Engineer: The target is a PEBP family protein from Variovorax: MSQTPMSPWLLRWIGLPLRGRRAGDATLACNDPVLAALPQTLALHSDSFKHGHAMNVRQAGIGVGDNLSPELQWDTLPDGATHWALLIEDPDVPLRHAYVHGVASGPASVARLAEGELESYAGARPLPGHGPHRYVFQLFALTQPPDAPSTREQLMPLLRRHAVARGRLDGLFRRDWLRARPVAP

The starting nanobody, numbered sequentially, is: QVQLQQSGGGLVQAGGSLRLSCAASGRVFGIANMGWFRQAPGKEREFVGGIMEIGGITTYADSVRGRFTISRDDAKATVYLQMNSLKPEDTAVYYCATSSDMGLVTSPEDFDIWGQGTQVTVSS

Predicted starting complex, target first:
């Protein structure tokens, strides 16, 4: 395809035959055998959506929305925890593994992230017509500094060694729009 | 953030070949599409070709179809642009880029992270 945008009906057609193909929950960090055993006691929530409900289009990636991470907040971390880590995954992609949408960490003194504050956030841009996708925000309380991991591969060993509690918040996003991506005039 | 390191450019005579490389490092996630763009002096950056993670589907601009080939080495997180039968009009700075959009993308605004660029010069 030369320099013209793809037809929106073509993009929908690509997602439709793949609707039943999803990575699945097994590869989510929260289902890692070590991490799944942790107390799920962190009250991760957002002012912009409830668990299991749709996120605003502002949270979708550039070209679909505004690529703004949602506002997130949680309560004080357990005694002994010095840091937190956040991993955002989409288990509904038609790939072998859940798709990473963000990796972040910070000190226990921070218990809130403002909308758009996550620089690593890659907003939702799922295949059109593929049905709803879950964007699983996974928060972990850590007893050691995580040394600013920037990938899932860097983060997972730190979580297995140092995480003592977890929390989860699911936001939904569906890209069923048939229109072409907005084109600048 | 993903960091993209390009290599492989240079000067070549018309009819010749070059192979460009683009290696991803650092925050290596969110790479659903990798694309190649080029920008000749005084012109806008244009799509050359791309490869989707889903199915390894490749797409090429009409001007390079049949002459350029994109391939991927998953083990090295590297994408290649093999350029054959080069013409003087292929002279440009070539950029690789990545996008987390799972659909097919061909416009620069749909790509999130860009390589530093590499000069390709094709002499007549």
């Amino acid at each position: 395809m030369s320099q013209t945008p793809m037809s929106p009906w073509l993009l929908r057609w690509i997602g439709l035959p793949l609707r039943g193909r999803r990575a699945g929950d097994a590869t989510l960090a929260c289902n890692d055998p070590v991490l799944a055993a942790l107390p799920q006691t962190l009250a991760l929530h957002s002012d912009s959506f409830k668990h299991g409900h749709a996120m605003n289009v502002r949270q979708a990636g550039i070209g679909v929305g505004d690529n703004l991470s949602p506002e997130l907040q949680w309560d004080t971390l357990p005694d002994g925890a010095t840091h937190w880590a956040l991993l955002i995954e989409d288990p509904d992609v038609p790939l072998r593994h859940a798709y990473v949408h963000g990796v972040a960490s910070g000190p226990a003194s921070v218990a809130r992230l403002a909308e758009g504050e996550l620089e690593s956030y890659a907003g939702a841009r799922p295949l059109p017509g593929h049905g709803p996708h879950r964007y699983v925000f996974q928060l972990f309380a850590l007893t050691q500094p995580p040394d600013a991991p920037s990938t899932r591969e860097q983060l997972m060993p730190l979580l297995r060694r140092h995480a003592v509690a977890r929390g989860r918040l699911d936001g939904l996003f569906r890209r069923d729009w048939l229109r072409a991506r907005p084109v600048a005039p | 953030q993903v960091q993209l390191q390009q290599s492989g450019g240079g000067l070549v005579q018309a009819g010749g070949s070059l192979r460009l490389s683009c290696a991803a490092s650092g925050r290596v996630f969110g790479i659903a599409n990798m694309g190649w763009f080029r920008q000749a002096p005084g012109k806008e950056r244009e799509f050359v070709g791309g490869i989707m993670e889903i199915g390894g589907i490749t797409t090429y601009a009409d001007s390079v179809r049949g002459r350029f080939t994109i391939s991927r080495d998953d083990a090295k997180a590297t994408v290649y642009l093999q350029m054959n039968s080069l013409k003087p009009e292929d002279t440009a700075v070539y950029y690789c880029a990545t996008s987390s959009d799972m659909g097919l993308v061909t416009s620069p605004e749909d790509f999130d992270i860009w390589g530093q660029g590499t000069q390709v010069t094709v002499s007549s």

Analyst: Every structure and binding outcome here is predicted rather than measured.

Engineer: The first mutant makes three binder replacements: G55L, M102F and D112E. Gly55 in CDR2 has no steady contact. In CDR3, Met102 lies against target Val93, Tyr99, Pro126 and Leu127 and hydrogen-bonds backbone to backbone with target Arg125, which binder Asp112 salt-bridges. Does this tend to improve or spoil binding?

Analyst: It is predicted to improve it, so this becomes the template, the best design so far. Phe102 keeps methionine's contacts and adds target Leu95, Glu112 keeps the salt bridge, and Leu55 grazes target Arg21. The pose shifts, costing packing against target Ser120 and Val103. The ring may fill its hydrophobic patch better, though its effect isn't isolated.

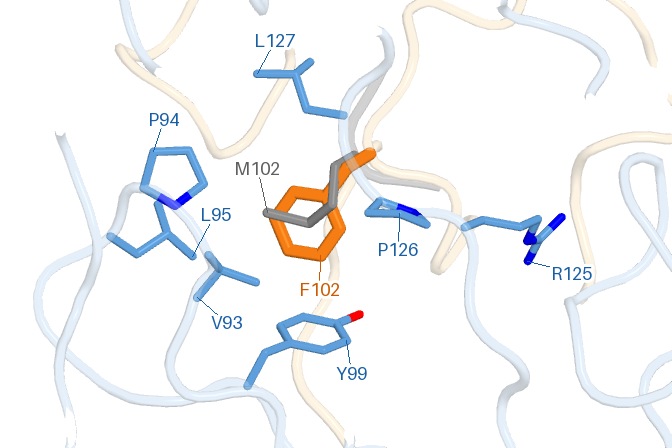
M102F is shown with the old side chain gray, the new orange, and target residues including Leu95, Tyr99 and Leu127 blue. In every panel, a dashed line is a polar contact in that particular model; the description keeps to bonds found in a majority of the models.

Engineer: In CDR3, Ser99 brushes target Arg125, while Ser100 hydrogen-bonds to it and rests against target Tyr99. Would S99Y with S100G be worth keeping?

Analyst: No, predicted binding declines sharply, and no reliable complex emerges. Tyrosine may crowd the loop, while glycine removes a hydrogen-bonding side chain and adds flexibility. Either could be responsible.

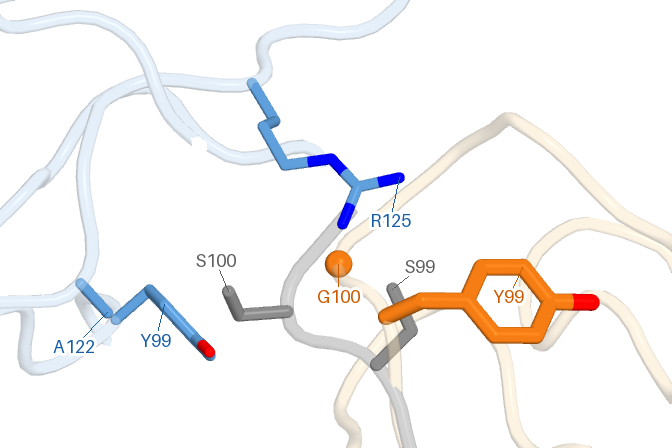
S99Y and S100G are shown with target Tyr99, Ala122 and Arg125.

Engineer: In CDR2, Glu53 lies against target Leu95, and Leu55 skims target Arg21. If the template acquires E53R and L55F, which way does binding move?

Analyst: Far downward, by prediction. Arg53 still meets target Leu95, and Phe55 settles against target Leu18, so the contacts don't explain the drop. Reversing the charge at position 53 is one possible cause.

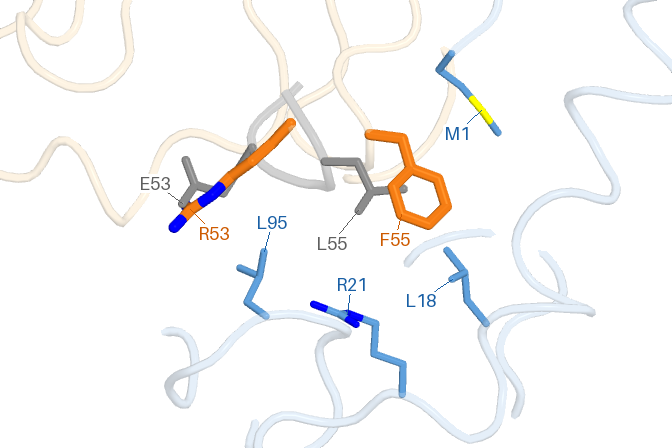
E53R and L55F are shown with target Met1, Leu18, Arg21 and Leu95.

Engineer: Arg27 in CDR1 only grazes target Ser150 and Thr151. Could you tell me whether R27L helps or harms binding?

Analyst: It is predicted to help, and joins the template. Leu27 itself just brushes target Thr151, but elsewhere binder Ala32 gains packing against target Tyr99, binder Thr58 a backbone hydrogen bond with target Met6, and binder Asp101 a salt bridge with target Arg181. Shedding a long, unpaired charged side chain may let the nanobody seat better.

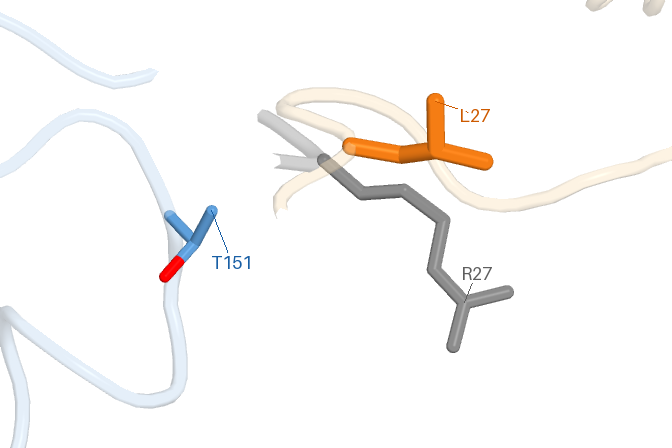
R27L is shown beside target Thr151.

Engineer: Leu27 and Leu55 lightly touch target Thr151 and Arg21 respectively, and Phe102 sits in the patch around target Leu95. Would reverting them with L27R, L55G and F102M be worthwhile?

Analyst: No, modelled binding falls steeply. Arg27 grazes target Thr151, Gly55 has no stable partner, and Met102 trades packing against target Leu95 for Arg125. The recently gained bonds to target Met6 and Arg181 vanish, and binder Phe29 leaves target Tyr121. The three template residues seem to support the wider interface, though their shares can't be separated.

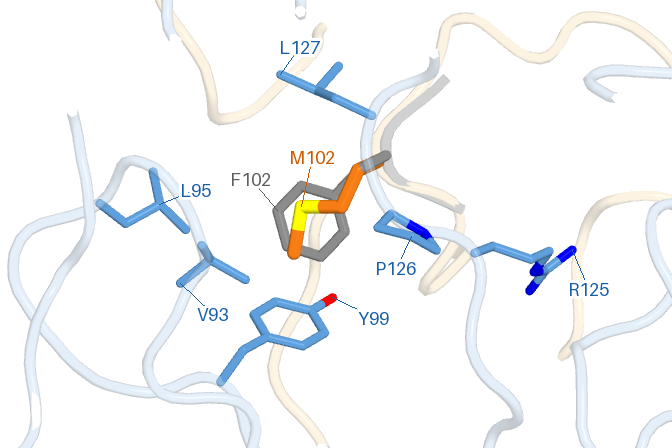
F102M is shown among target Val93, Leu95, Tyr99, Arg125, Pro126 and Leu127.

Engineer: Ile54 in CDR2 nestles against target Pro94 and Leu127. Where would I54P send binding?

Analyst: A long way down, the predictions suggest, with no dependable placement of the binder. Proline restricts the backbone, removes its amide hydrogen and has less reach than isoleucine, so it probably disturbs both the loop's shape and its hydrophobic contact.

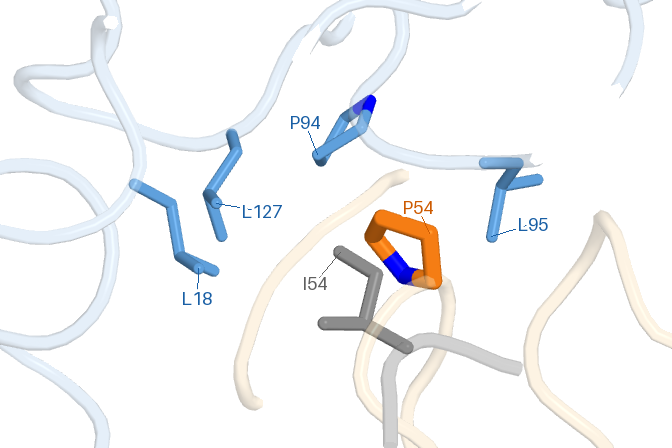
I54P is laid onto the earlier design's pose, with target Leu18, Pro94, Leu95 and Leu127.

Engineer: In CDR1, Val28 rests on target Ser150, and Gly30's backbone hydrogen-bonds to target Tyr99. Do V28L and G30I tend to improve or spoil binding?

Analyst: They are expected to spoil it badly. Ile30 keeps the bond and adds packing against that tyrosine, but Leu28 only skims target Val100, Ser120, Ser150 and Thr151. Between them, binder Phe29 loses target His101, Ser120 and Tyr121. Extra bulk beside this ring may lever it out of place.

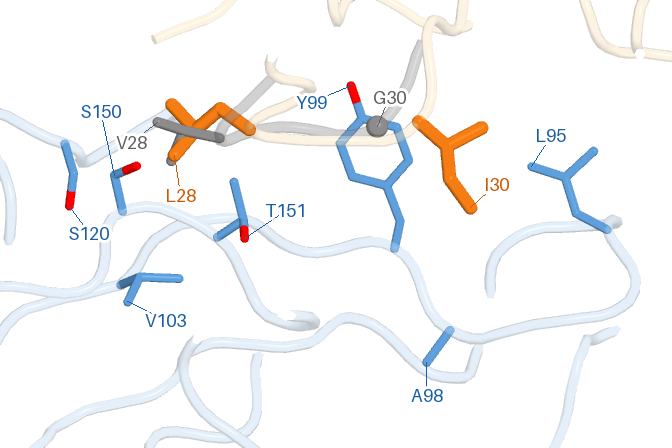
V28L and G30I are shown with target residues including Tyr99, Ser120 and Ser150.

Engineer: Val28 still meets target Ser150, and Ser100 contacts target Tyr99 and hydrogen-bonds to target Arg125. If V28T and S100N were adopted, would they be worth keeping?

Analyst: Yes, predicted binding improves, and both enter the template. Thr28, about valine's size, hydrogen-bonds to the backbone of target Ser150. Asn100 gives up the arginine bond for one to target Tyr99, and lies against that ring and target Ala122. Binder Ile31 and Ala32 gain backbone bonds to the same tyrosine, and Phe29 gains target Val100, though binder Asp101 loses target Arg181. Compact polar groups seem to suit these spots, but either replacement could carry the gain.

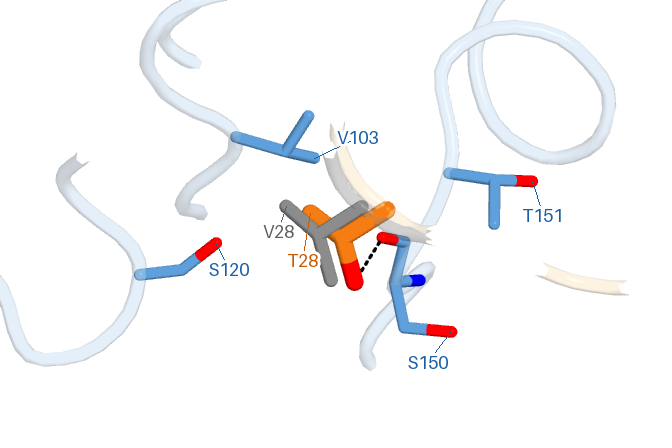
V28T is shown with target Val103, Ser120, Ser150 and Thr151.

Engineer: Ile54 contacts target Pro94 and Leu127, Leu55 now brushes target Ser2, Thr4, Leu18 and Arg21, and Phe102 occupies its hydrophobic patch. Supposing the template takes I54F, L55W and F102G, which direction does binding go?

Analyst: Steeply downward in the predictions, which find no convincing pose. Glycine strips away a ring that presumably anchors CDR3, and the larger aromatics may also crowd CDR2.

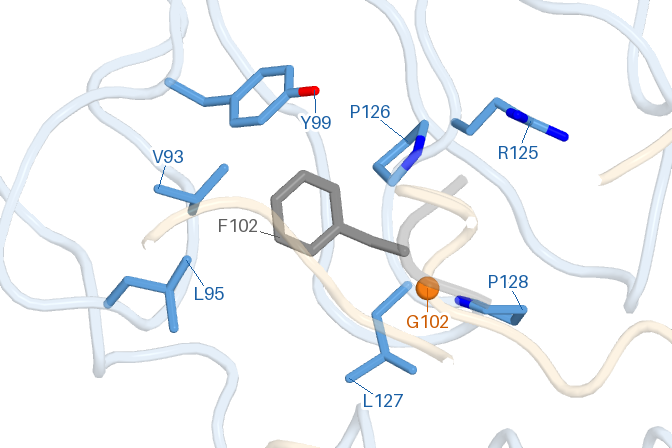
F102G is shown with target residues including Val93, Leu95, Tyr99 and Leu127.

Engineer: Met52 in CDR2 makes only glancing contact with target Leu11. Does M52Y improve binding or spoil it?

Analyst: It spoils computed binding severely. Tyr52 finds no steady partner, and the pose moves. Binder Ile54 picks up target Leu95, and Leu55 picks up target Ile14 and Leu127, but Phe29 loses target Gly102, Ser120 and Tyr121. The rigid ring may reposition CDR2 at CDR1's expense.

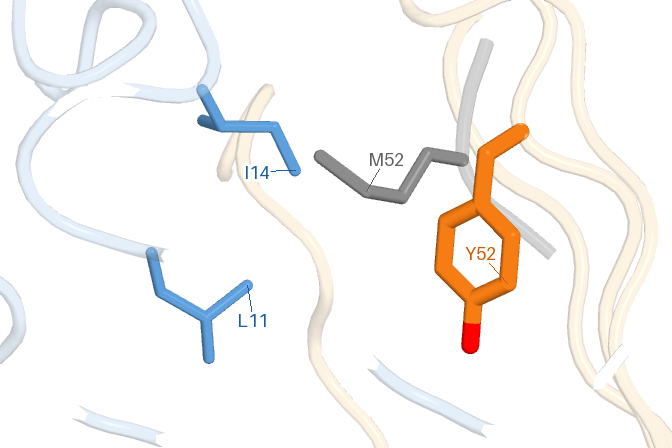
M52Y is shown with target Leu11 and Ile14.

Engineer: In CDR3, Asn100 engages target Tyr99 and Ala122, Leu104 leans on target Leu11, and Glu112 pairs with target Arg125. Would a mutant with N100M, L104W and E112Y deserve keeping?

Analyst: No, expected binding declines greatly, and the pose is too uncertain to read contacts from. Methionine lacks asparagine's hydrogen-bonding amide, tyrosine lacks the charge for a salt bridge, and tryptophan may be too large. Any could contribute.

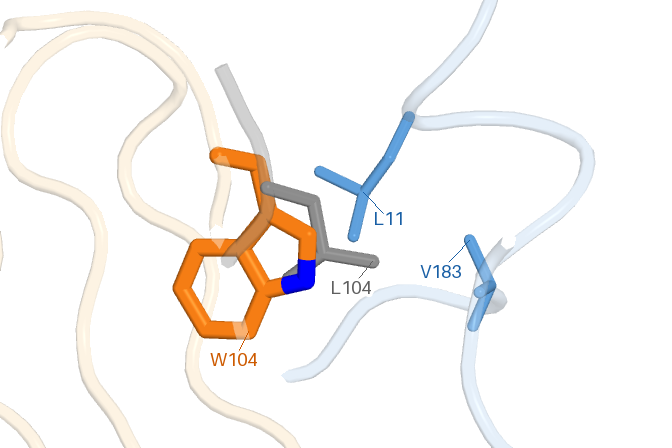
L104W is laid onto the earlier design's pose, with target Leu11 and Val183.

Engineer: Thr59 in CDR2 just reaches target Met6 and Leu11. With T59I, which way would binding move?

Analyst: Downward, by prediction. Ile59 holds no steady contact, binder Ile31 and Ala32 lose their backbone bonds to target Tyr99, and Phe29 loses target Gly102. The effect looks indirect, and the contacts don't show how it reaches CDR1.

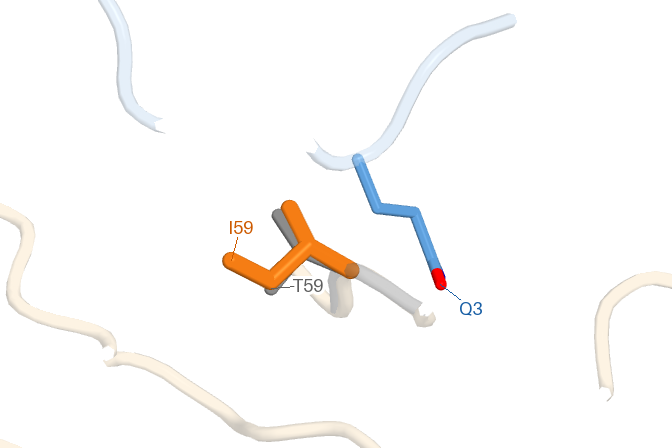
T59I is shown with target Gln3, the old binder laid onto the new pose.

Engineer: Thr28 bonds to the backbone of target Ser150, and Leu55 skims target Ser2, Thr4, Leu18 and Arg21. Do T28M and L55F tend to help or hurt?

Analyst: They hurt modelled binding. Met28 lies against target Ser120 and Ser150, and Phe55 against target Leu18 and Arg21, but threonine's hydrogen bond is gone, as is binder Ile31's to target Tyr99. The added packing apparently fails to repay those losses.

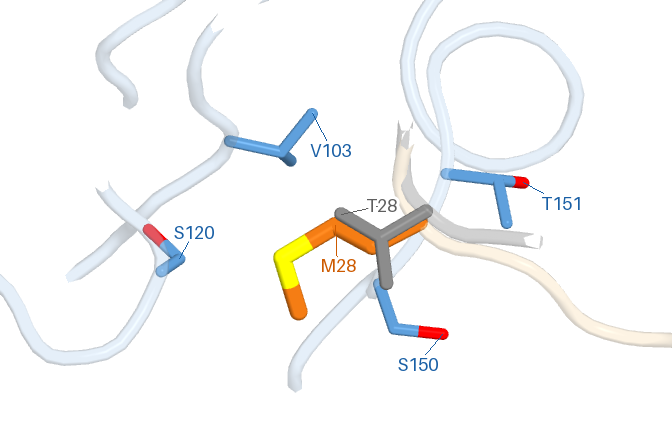
T28M is shown with target Val103, Ser120, Ser150 and Thr151.

Engineer: In CDR1, Leu27 grazes target Thr151, and Ala32's backbone bonds to target Tyr99. Are L27T and A32L worth adopting?

Analyst: No, predicted binding drops heavily. Thr27 has no lasting contact, and Leu32 presses against the tyrosine without the bond. The pose shifts, Thr28 loses its bond to target Ser150, and Phe29 loses target His101 and Gly102. Leucine's bulk may stop the loop's backbone from approaching closely.

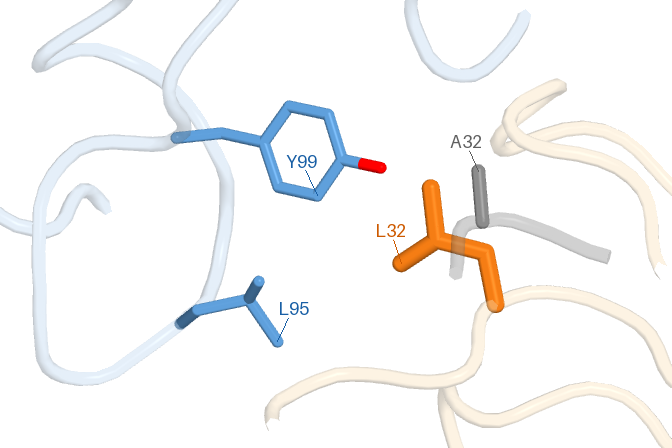
A32L is shown with target Leu95 and Tyr99.

Engineer: Ala32 has that backbone bond, Thr59 brushes target Met6 and Leu11, and Leu104 rests on target Leu11. If the template acquires A32L, T59V and L104S, where does binding head?

Analyst: Far lower, as computed, with no trustworthy pose. Serine would give up hydrophobic contact at 104, while the other replacements repeat or resemble those in earlier weaker mutants, so no single cause stands out.

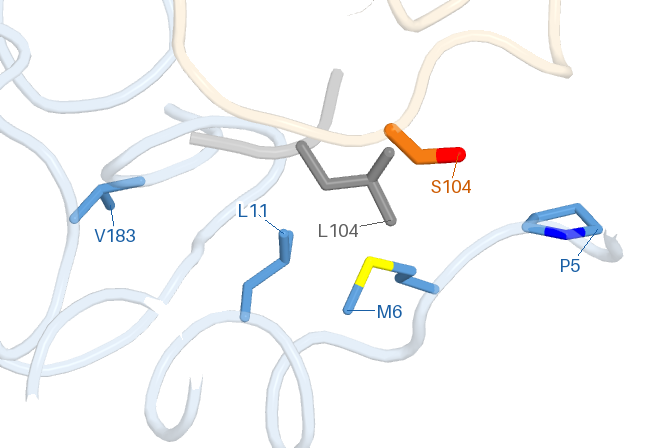
L104S is shown with target Pro5, Met6, Leu11 and Val183.

Engineer: Which design comes out best overall?

Analyst: The template carrying R27L, V28T, G55L, S100N, M102F and D112E, which is predicted to bind far better than the start: QVQLQQSGGGLVQAGGSLRLSCAASGLTFGIANMGWFRQAPGKEREFVGGIMEILGITTYADSVRGRFTISRDDAKATVYLQMNSLKPEDTAVYYCATSNDFGLVTSPEDFEIWGQGTQVTVSS

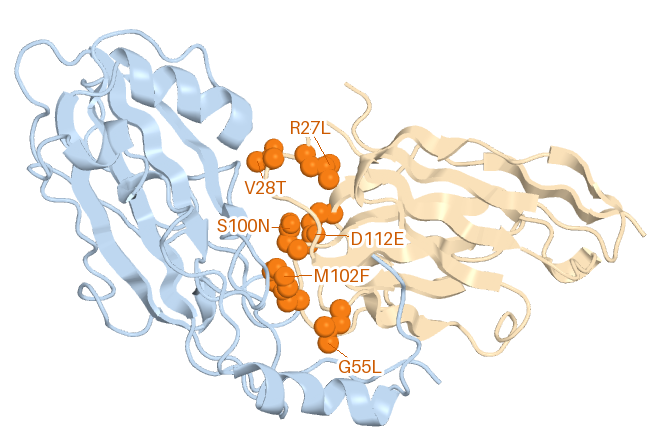
The final complex is shown with the target pale blue, the binder pale orange, and side chains that differ from the start as orange spheres.

Engineer: What does this target want from a binder?

Analyst: The predictions favor two aromatic anchors: Phe29 against target residues 100 to 102 and 120 to 122, and Phe102 among target Val93, Leu95, Tyr99, Pro126 and Leu127. Binder Ile54, Ile57 and Leu104 add aliphatic packing, with leucine favored at the lightly touching positions 27 and 55.

They also favor hydrogen bonds around target Tyr99, from binder Asn100 and the backbone of residues 30 to 32, with small side chains at 30 and 32. Binder Thr28 bonds to target Ser150, and the backbones of binder Gly56 and Thr58 pair with the target's N-terminal stretch. Acidic binder residues at 101, 109, 110 and 112 meet target Arg125, Arg175 and Arg181.

They disfavor proline at binder position 54, tyrosine at 52 and isoleucine at 59. Judging only from combined replacements, they also disfavor extra bulk around Phe29, aromatics at 55, and cutting back the side chains at 100, 102 or 104.